# Side-chain swaps in a minibinder for a Leptospira PF09926 repeat protein

The target is a PF09926 repeat protein from Leptospira, possibly a single domain of it.

Target sequence: MKKGFVLGEAVKDRTTGRKMYVEVVWNPKVSCIYFDPEREALVKVQVFPEDLERIKDSLPYLPK

Starting minibinder: HLSAAEAERMHQFHKTMVSIFLDALKELEKSKSKRTRRKAKEYREFIEEIYDPNSPQRPKLAFNAAVEVIKNNPVVRKMFYKKLDEWEASQ

Computed backbone of the complex, before any changes:
């Protein structure tokens, strides 16, 4: 069994396919943030841990 | 994988980039476009809510959120790079 989720870690919501970042690990859900292009907004969502998949955290880059 | 020194440099990098991003948003809050002012305010308030410069992890989180905005909003992206250029020139 691996460690639980860590603040700032990149995850994928298996339900929606969205890439998100962990904000706060609560019980029973994890607070995550993502960018919603339809709303043009940063959004917080609460997701059960079983619906999250860790993904490799790429080197951060700034698009031009 | 990062040494303690490398981790501290990345932490300071994240804090600096978030500060520059927030400066860009503050300038966009003075834009002639009502839509631009509203979106800039929304992004700034969101970043400020999740950001804590004294947290070991919150600067990286805020930076990642800022990058998502920069990737998806050309107006914010342009202003961010303007502010980044100004910051680099002041060093």
């Amino acid at each position: 069994m691996k460690k639980g989720f860590v603040l700032g870690e990149a995850v994928k919501d298996r339900t929606t396919g969205r890439k998100m970042y962990v904000e706060v690990v609560w019980n029973p859900k994890v607070s995550c943030i993502y960018f919603d292009p339809e709303r043009e907004a940063l959004v917080k969502v609460q997701v059960f841990p079983e619906d999250l998949e860790r993904i490799k955290d790429s080197l951060p880059y700034l698009p031009k | 994988h990062l040494s303690a020194a490398e981790a501290e440099r990345m932490h300071q990098f994240h804090k600096t980039m978030v500060s520059i991003f927030l400066d860009a948003l503050k300038e966009l809050e003075k834009s002639k476009s009502k839509r631009t002012r509203r979106k800039a305010k929304e992004y700034r308030e969101f970043i400020e809510e999740i950001y804590d410069p004294n947290s070991p992890q919150r600067p990286k989180l805020a930076f990642n959120a800022a990058v998502e905005v920069i990737k998806n909003n050309p107006v914010v992206r342009k202003m961010f790079y303007k502010k980044l250029d100004e910051w680099e020139a002041s060093q």

All structures and effects described here are computed rather than measured, and real binding may differ.

## Lysine 60 to aspartate, tyrosine 81 to phenylalanine

Binder Lys60 (helix 3) forms a salt bridge with target Asp57, while binder Tyr81 (helix 4) lies against the target's Leu62–Lys64 loop and hydrogen-bonds to its backbone. For these swaps, the model expects binding to fall sharply from the starting design, the initial reference. No reliable complex emerges. Charge repulsion or the missing hydroxyl could be responsible.

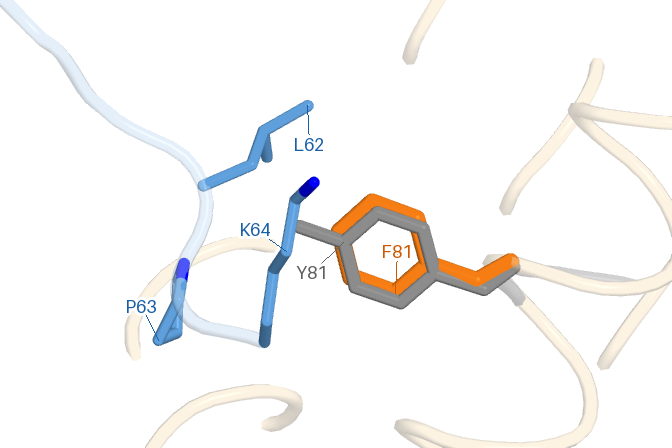
Tyrosine 81 to phenylalanine, overlaid on the reference pose, with the old side chain gray, the new orange, and target Leu62, Pro63 and Lys64 blue. Each close-up shows one of several predicted models, with close polar atoms joined by dashes; the text counts only contacts that most of the models share.

## Arginine 35 to tyrosine, asparagine 72 to tryptophan

Binder Arg35 (helix 2) pairs with target Glu40, and binder Asn72 (helix 3) touches target Phe35. From what the model says, this variant likely leaves binding unchanged. The tyrosine hydrogen-bonds to Glu40 and the tryptophan extends to target Pro37, perhaps offsetting the lost salt bridge.

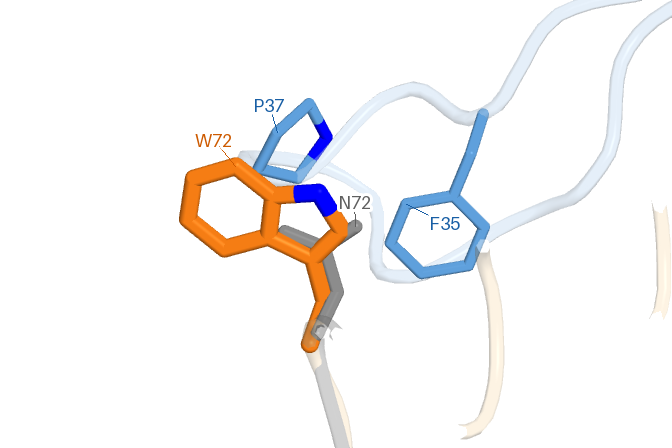
Asparagine 72 to tryptophan, with target Phe35 and Pro37.

## Tyrosine 43 to lysine, phenylalanine 46 to alanine

In binder helix 2, Tyr43 contacts target Phe35 and Glu40, while Phe46 covers target Ile33 and Leu42–Lys44. Think of this pair as a large predicted downgrade to binding. The model cannot place the variant confidently, plausibly because removing both rings leaves hydrophobic strand surface uncovered.

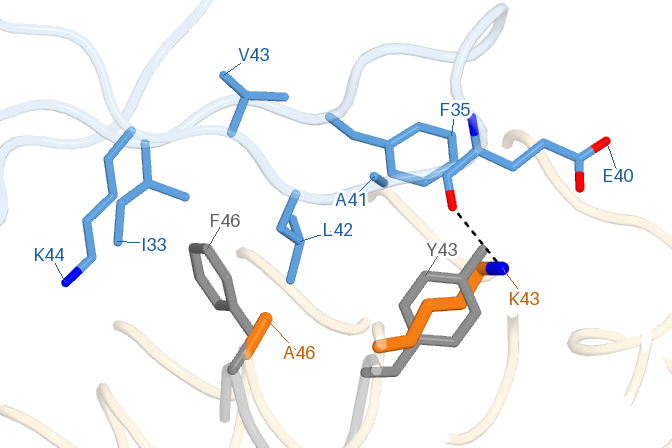
Tyrosine 43 to lysine and phenylalanine 46 to alanine, with target Ile33, Phe35 and Glu40–Lys44.

## Methionine 10 to arginine, leucine 61 to tyrosine

Binder Met10 (helix 1) makes no consistent target contact, whereas binder Leu61 (helix 3) nestles against target Leu7, Glu23 and Ile33. Binding is expected to drop steeply, and no dependable pose results. Tyrosine may be too bulky here, or arginine may disturb the binder's fold.

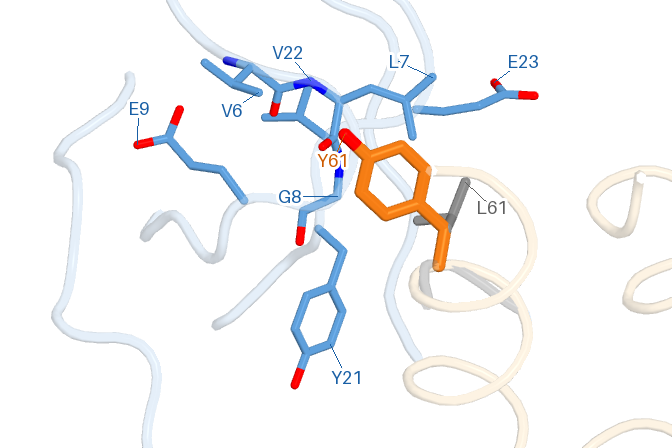
Leucine 61 to tyrosine, overlaid on the reference pose, with target Val6–Glu9 and Tyr21–Glu23.

## Phenylalanine 63 to leucine, alanine 65 to tyrosine

In binder helix 3, Phe63 rests on target Pro60 and Leu62, and Ala65 on target Leu42. By the model's account, these swaps likely diminish binding greatly. The complex becomes uncertain. A tyrosine crowded into alanine's space is a plausible cause, although the leucine may contribute.

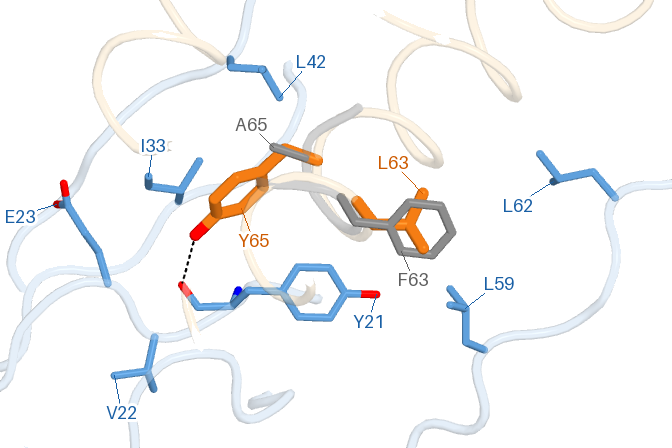
Alanine 65 to tyrosine and phenylalanine 63 to leucine, with target Tyr21–Glu23, Ile33, Leu42, Leu59 and Leu62.

## Lysine 60 to arginine

This swap alters the binder's partner for target Asp57. It is best regarded as neutral for predicted binding. Arginine keeps the salt bridge, so either positive side chain appears to serve.

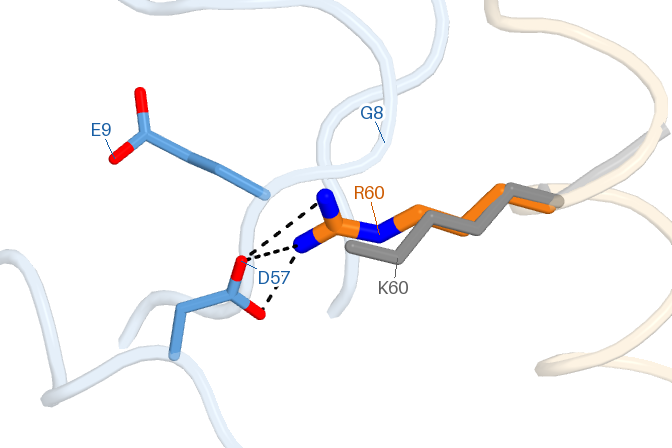
Lysine 60 to arginine, with target Gly8, Glu9 and Asp57.

## Isoleucine 70 to leucine

Binder Ile70 (helix 3) leans on target Pro63. With leucine, the model expects binding to rise, and this variant becomes the reference. The Pro63 contact persists, while binder Tyr81 loses its hydrogen bond to target Leu62. The contacts do not explain the gain, though leucine generally suits helices better.

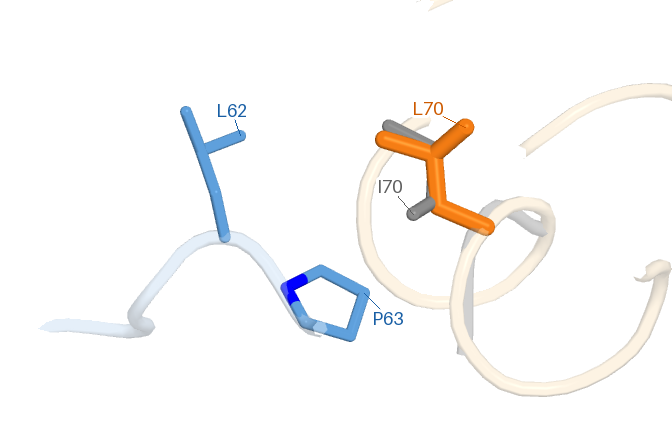
Isoleucine 70 to leucine, with target Leu62 and Pro63.

## Phenylalanine 63 to histidine, valine 67 to lysine

In binder helix 3, Phe63 meets target Pro60 and Leu62, while Val67 grazes target Tyr61–Pro63. The prediction suggests little effect on binding. Histidine hydrogen-bonds to target Tyr61 and lysine to the backbone of target Leu59, but binder Leu70 and Lys71 leave Pro63. Gains and losses may cancel.

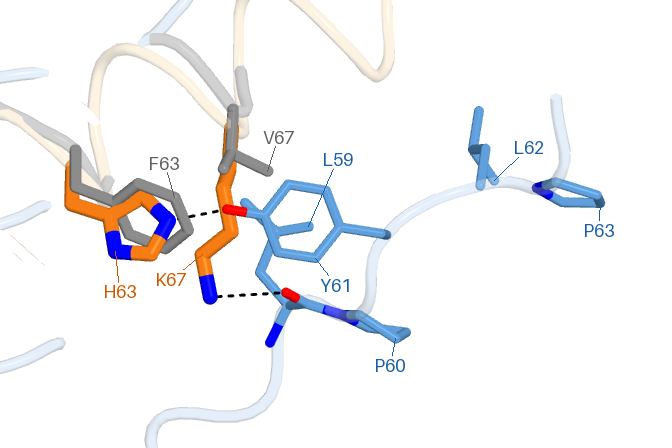
Valine 67 to lysine and phenylalanine 63 to histidine, with target Leu59–Pro63.

## Tyrosine 81 to tryptophan, leucine 84 to lysine

In binder helix 4, Tyr81 touches target Pro63 and Lys64, hydrogen-bonding to the Pro63 backbone, while Leu84 has no stable target partner. This pair counts as a predicted upgrade to binding and joins Leu70 in the reference. Tryptophan preserves the hydrogen bond and the Lys64 contact, and both new side chains reach target Leu62. Fuller burial of that leucine may explain the gain, which cannot be assigned to either swap alone.

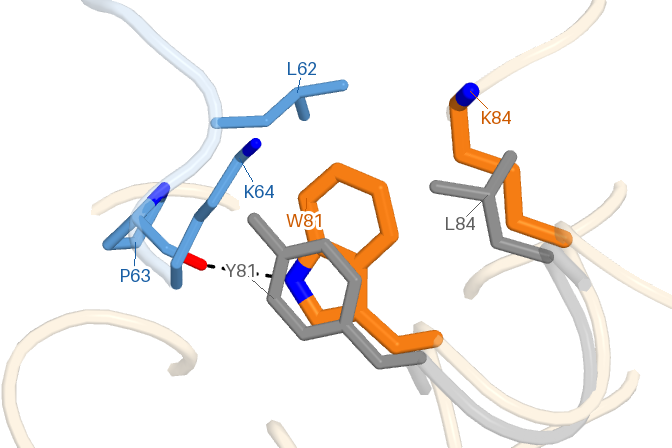
Tyrosine 81 to tryptophan and leucine 84 to lysine, with target Leu62, Pro63 and Lys64.

## Glutamine 57 to glycine, arginine 58 to glycine

Both binder residues, in helix 3, touch target Leu7, and Arg58 forms a salt bridge with target Glu23. The model expects binding to hold. The glycines only brush Leu7, but binder Lys60 and Asn64 gain contact with target Gly8, possibly compensating for the missing side chains.

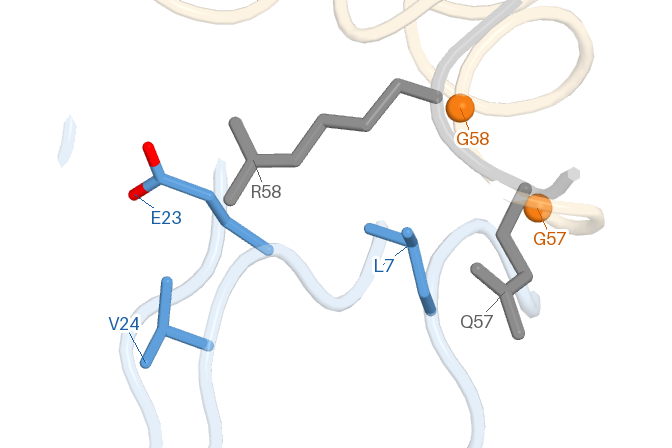
Arginine 58 and glutamine 57 to glycine, with target Leu7, Glu23 and Val24.

## Phenylalanine 46 to arginine, valine 69 to phenylalanine

Binder Phe46 spans target Ile33 and Leu42–Lys44, and binder Val69 (helix 3) sits against target Phe35 and Leu42. According to the model, the pair likely weakens binding severely. Phe69 keeps valine's partners, but Arg46 packs only against Leu42 and brings positive charge near Lys44. Lost hydrophobic cover and repulsion are plausible causes, although the added bulk at 69 may matter too.

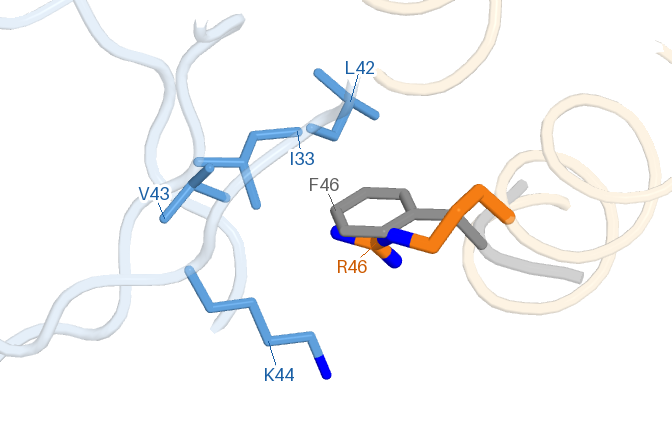
Phenylalanine 46 to arginine, with target Ile33 and Leu42–Lys44.

## Glutamine 57 to glycine

Here binder Gln57, which rests on target Leu7, changes alone. Think of this as a neutral swap for predicted binding. Glycine scarcely reaches Leu7, while binder Asn64 and Glu68 gain hydrogen bonds to target Gly8 and Tyr21, respectively. The glutamine seems dispensable.

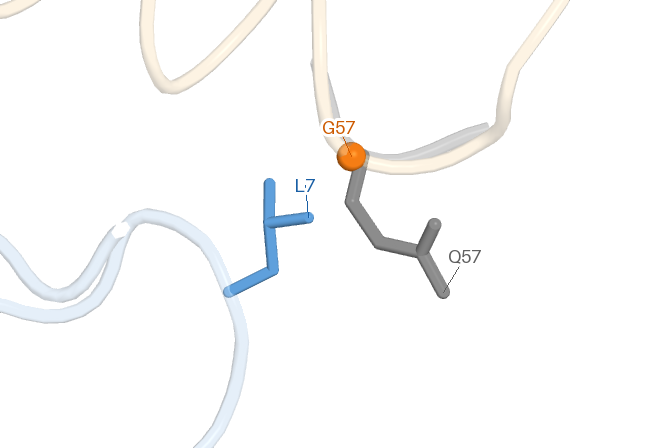
Glutamine 57 to glycine, with target Leu7.

## Isoleucine 47 to methionine

Binder Ile47 (helix 2) only skims target Leu42. For methionine, the model expects binding to stay level. It finds no lasting target contact, suggesting a position peripheral to the interface.

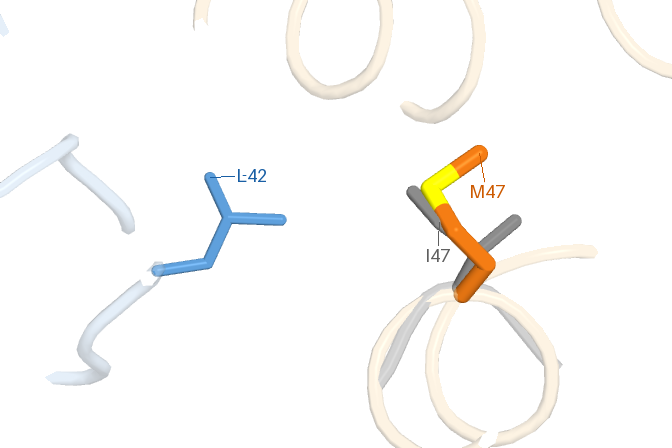
Isoleucine 47 to methionine, with target Leu42.

## Glutamine 57 to glycine, serine 90 to alanine

Binder Gln57 contacts target Leu7, while binder Ser90 (helix 4) has no regular target contact. The model indicates that binding is likely unaffected. Gly57 just grazes Leu7 and Ala90 gains no partner, consistent with both positions contributing little.

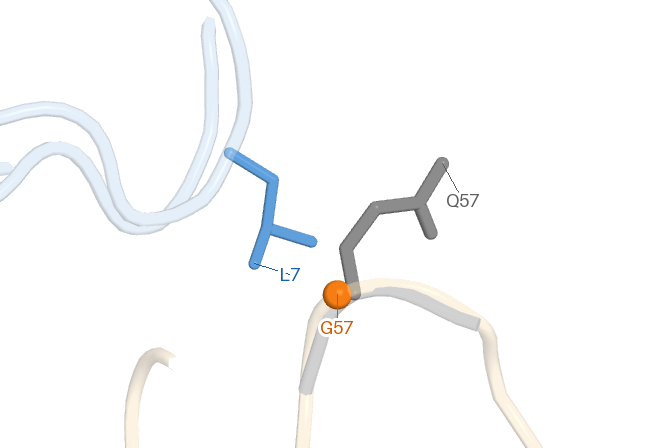
Glutamine 57 to glycine, beside target Leu7.

## Lysine 26 to arginine, glutamine 57 to glycine

Binder Lys26 (helix 1) lacks a persistent target contact, whereas binder Gln57 meets target Leu7. This pair can be read as neutral for modelled binding. Arg26 conserves the charge without engaging the target, and the hydrogen bonds seen with Gly57 alone return, again without evident benefit.

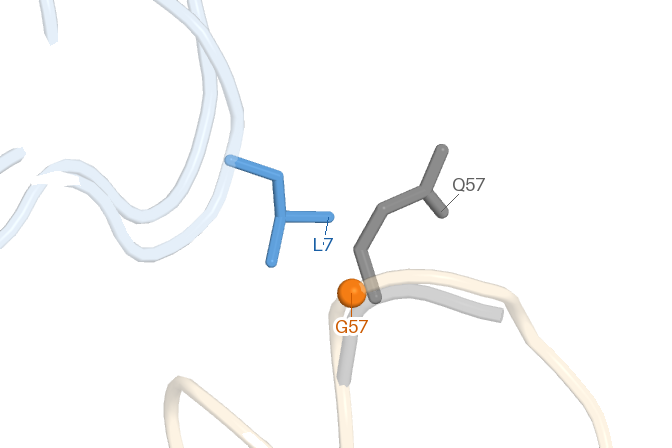
Glutamine 57 to glycine, next to target Leu7.

## Isoleucine 47 to methionine, glutamine 57 to glycine

Binder Ile47 and Gln57 border target Leu42 and Leu7, respectively. Binding is expected to hold, as it does for each swap separately. Both contacts fade and binder Ile50 leaves target Ile33, perhaps balanced by new contacts around target Gly8 and Tyr21.

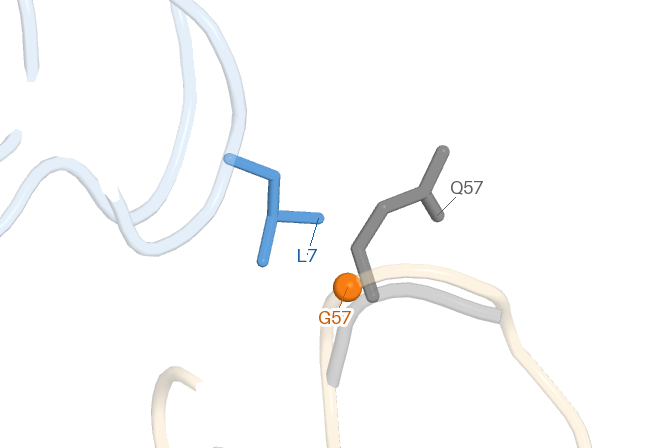
Glutamine 57 to glycine, shown with target Leu7.

## Lysine 39 to tyrosine, asparagine 72 to leucine

Binder Lys39 (helix 2) hydrogen-bonds to the backbone of target Arg39 and Glu40, and binder Asn72 touches target Phe35. From what the model says, these swaps likely diminish binding. Leu72 still meets Phe35 and Tyr39 lies against Glu40, but the backbone bonds disappear and packing loosens at target Ile33 and Leu42. Lysine's amine may anchor this loop, though neither swap is tested alone.

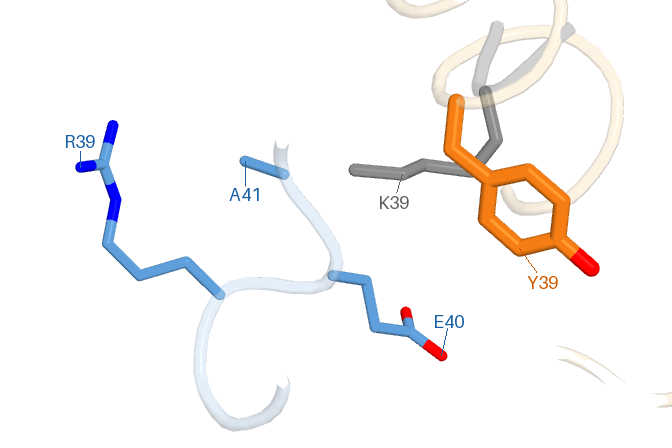
Lysine 39 to tyrosine, with target Arg39, Glu40 and Ala41.

## Glutamine 57 to threonine, phenylalanine 80 to glutamate

Binder Gln57 touches target Leu7, and binder Phe80 (helix 4) covers target Leu62. The pair amounts to a major predicted downgrade to binding, with no trustworthy pose. Since position 57 tolerates glycine, the likelier cause is a charge replacing the ring against Leu62.

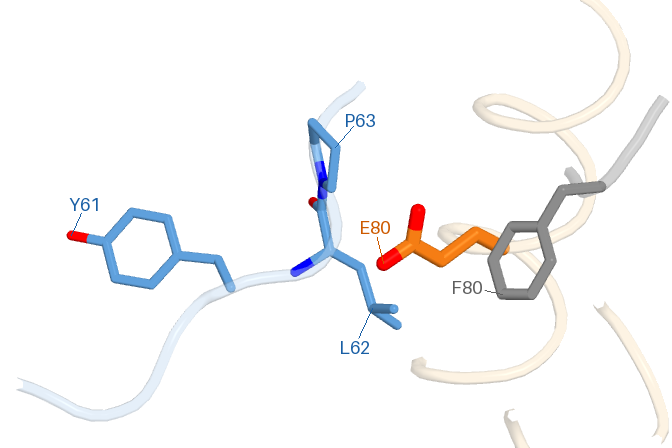
Phenylalanine 80 to glutamate, overlaid on the reference pose, with target Tyr61, Leu62 and Pro63.

## Phenylalanine 63 to tyrosine, methionine 79 to phenylalanine

Binder Phe63 contacts target Pro60 and Leu62, while binder Met79 (helix 4) does not reliably reach the target. The model expects binding to remain similar. Tyrosine keeps both contacts and hydrogen-bonds to the Pro60 backbone, and Phe79 gains no target partner. The added bond may merely replace one with water.

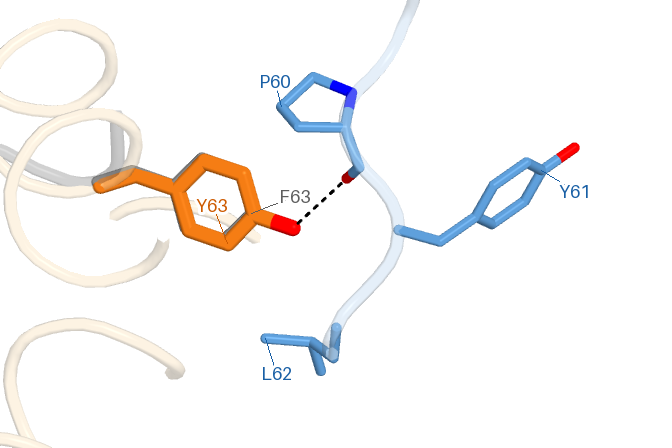
Phenylalanine 63 to tyrosine, with target Pro60, Tyr61 and Leu62.

## The resulting design and the target's preferences

The best design carries isoleucine 70 to leucine, tyrosine 81 to tryptophan and leucine 84 to lysine. It has a confidently modelled interface and is predicted to bind better than the start.

Final sequence: HLSAAEAERMHQFHKTMVSIFLDALKELEKSKSKRTRRKAKEYREFIEEIYDPNSPQRPKLAFNAAVEVLKNNPVVRKMFWKKKDEWEASQ

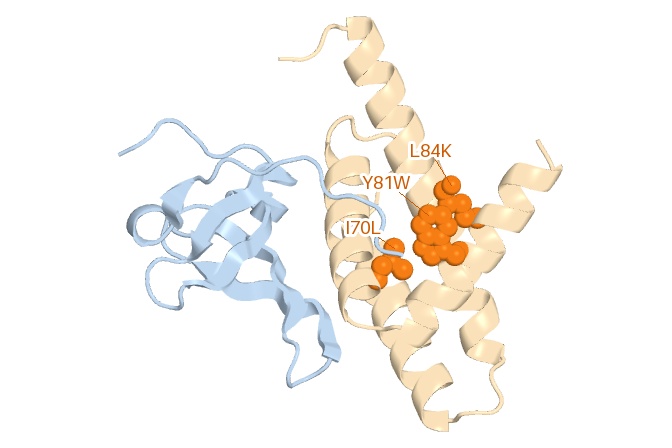
The final complex, with the target pale blue, the binder pale orange and the changed side chains as orange spheres.

The predictions favor hydrophobic cover over two target regions. On the strands around target Ile33, Phe35 and Leu42, they favor binder rings at 43 and 46, leucine at 61, and compact residues at 65 and 69. Around target Leu62–Lys64, they favor binder Leu70, Phe80, and Trp81 together with Lys84. Binder Lys39 appears worth keeping for its backbone hydrogen bonds, while positions 47, 57 and 58 look permissive, and 63 accepts other rings.

The predictions disfavor stripping the rings from binder positions 43, 46 and 80, enlarging 61, 65 or 69, and placing like charges near target Lys44 or Asp57. Each of these cautions is inferred from paired swaps, so the individual causes remain uncertain.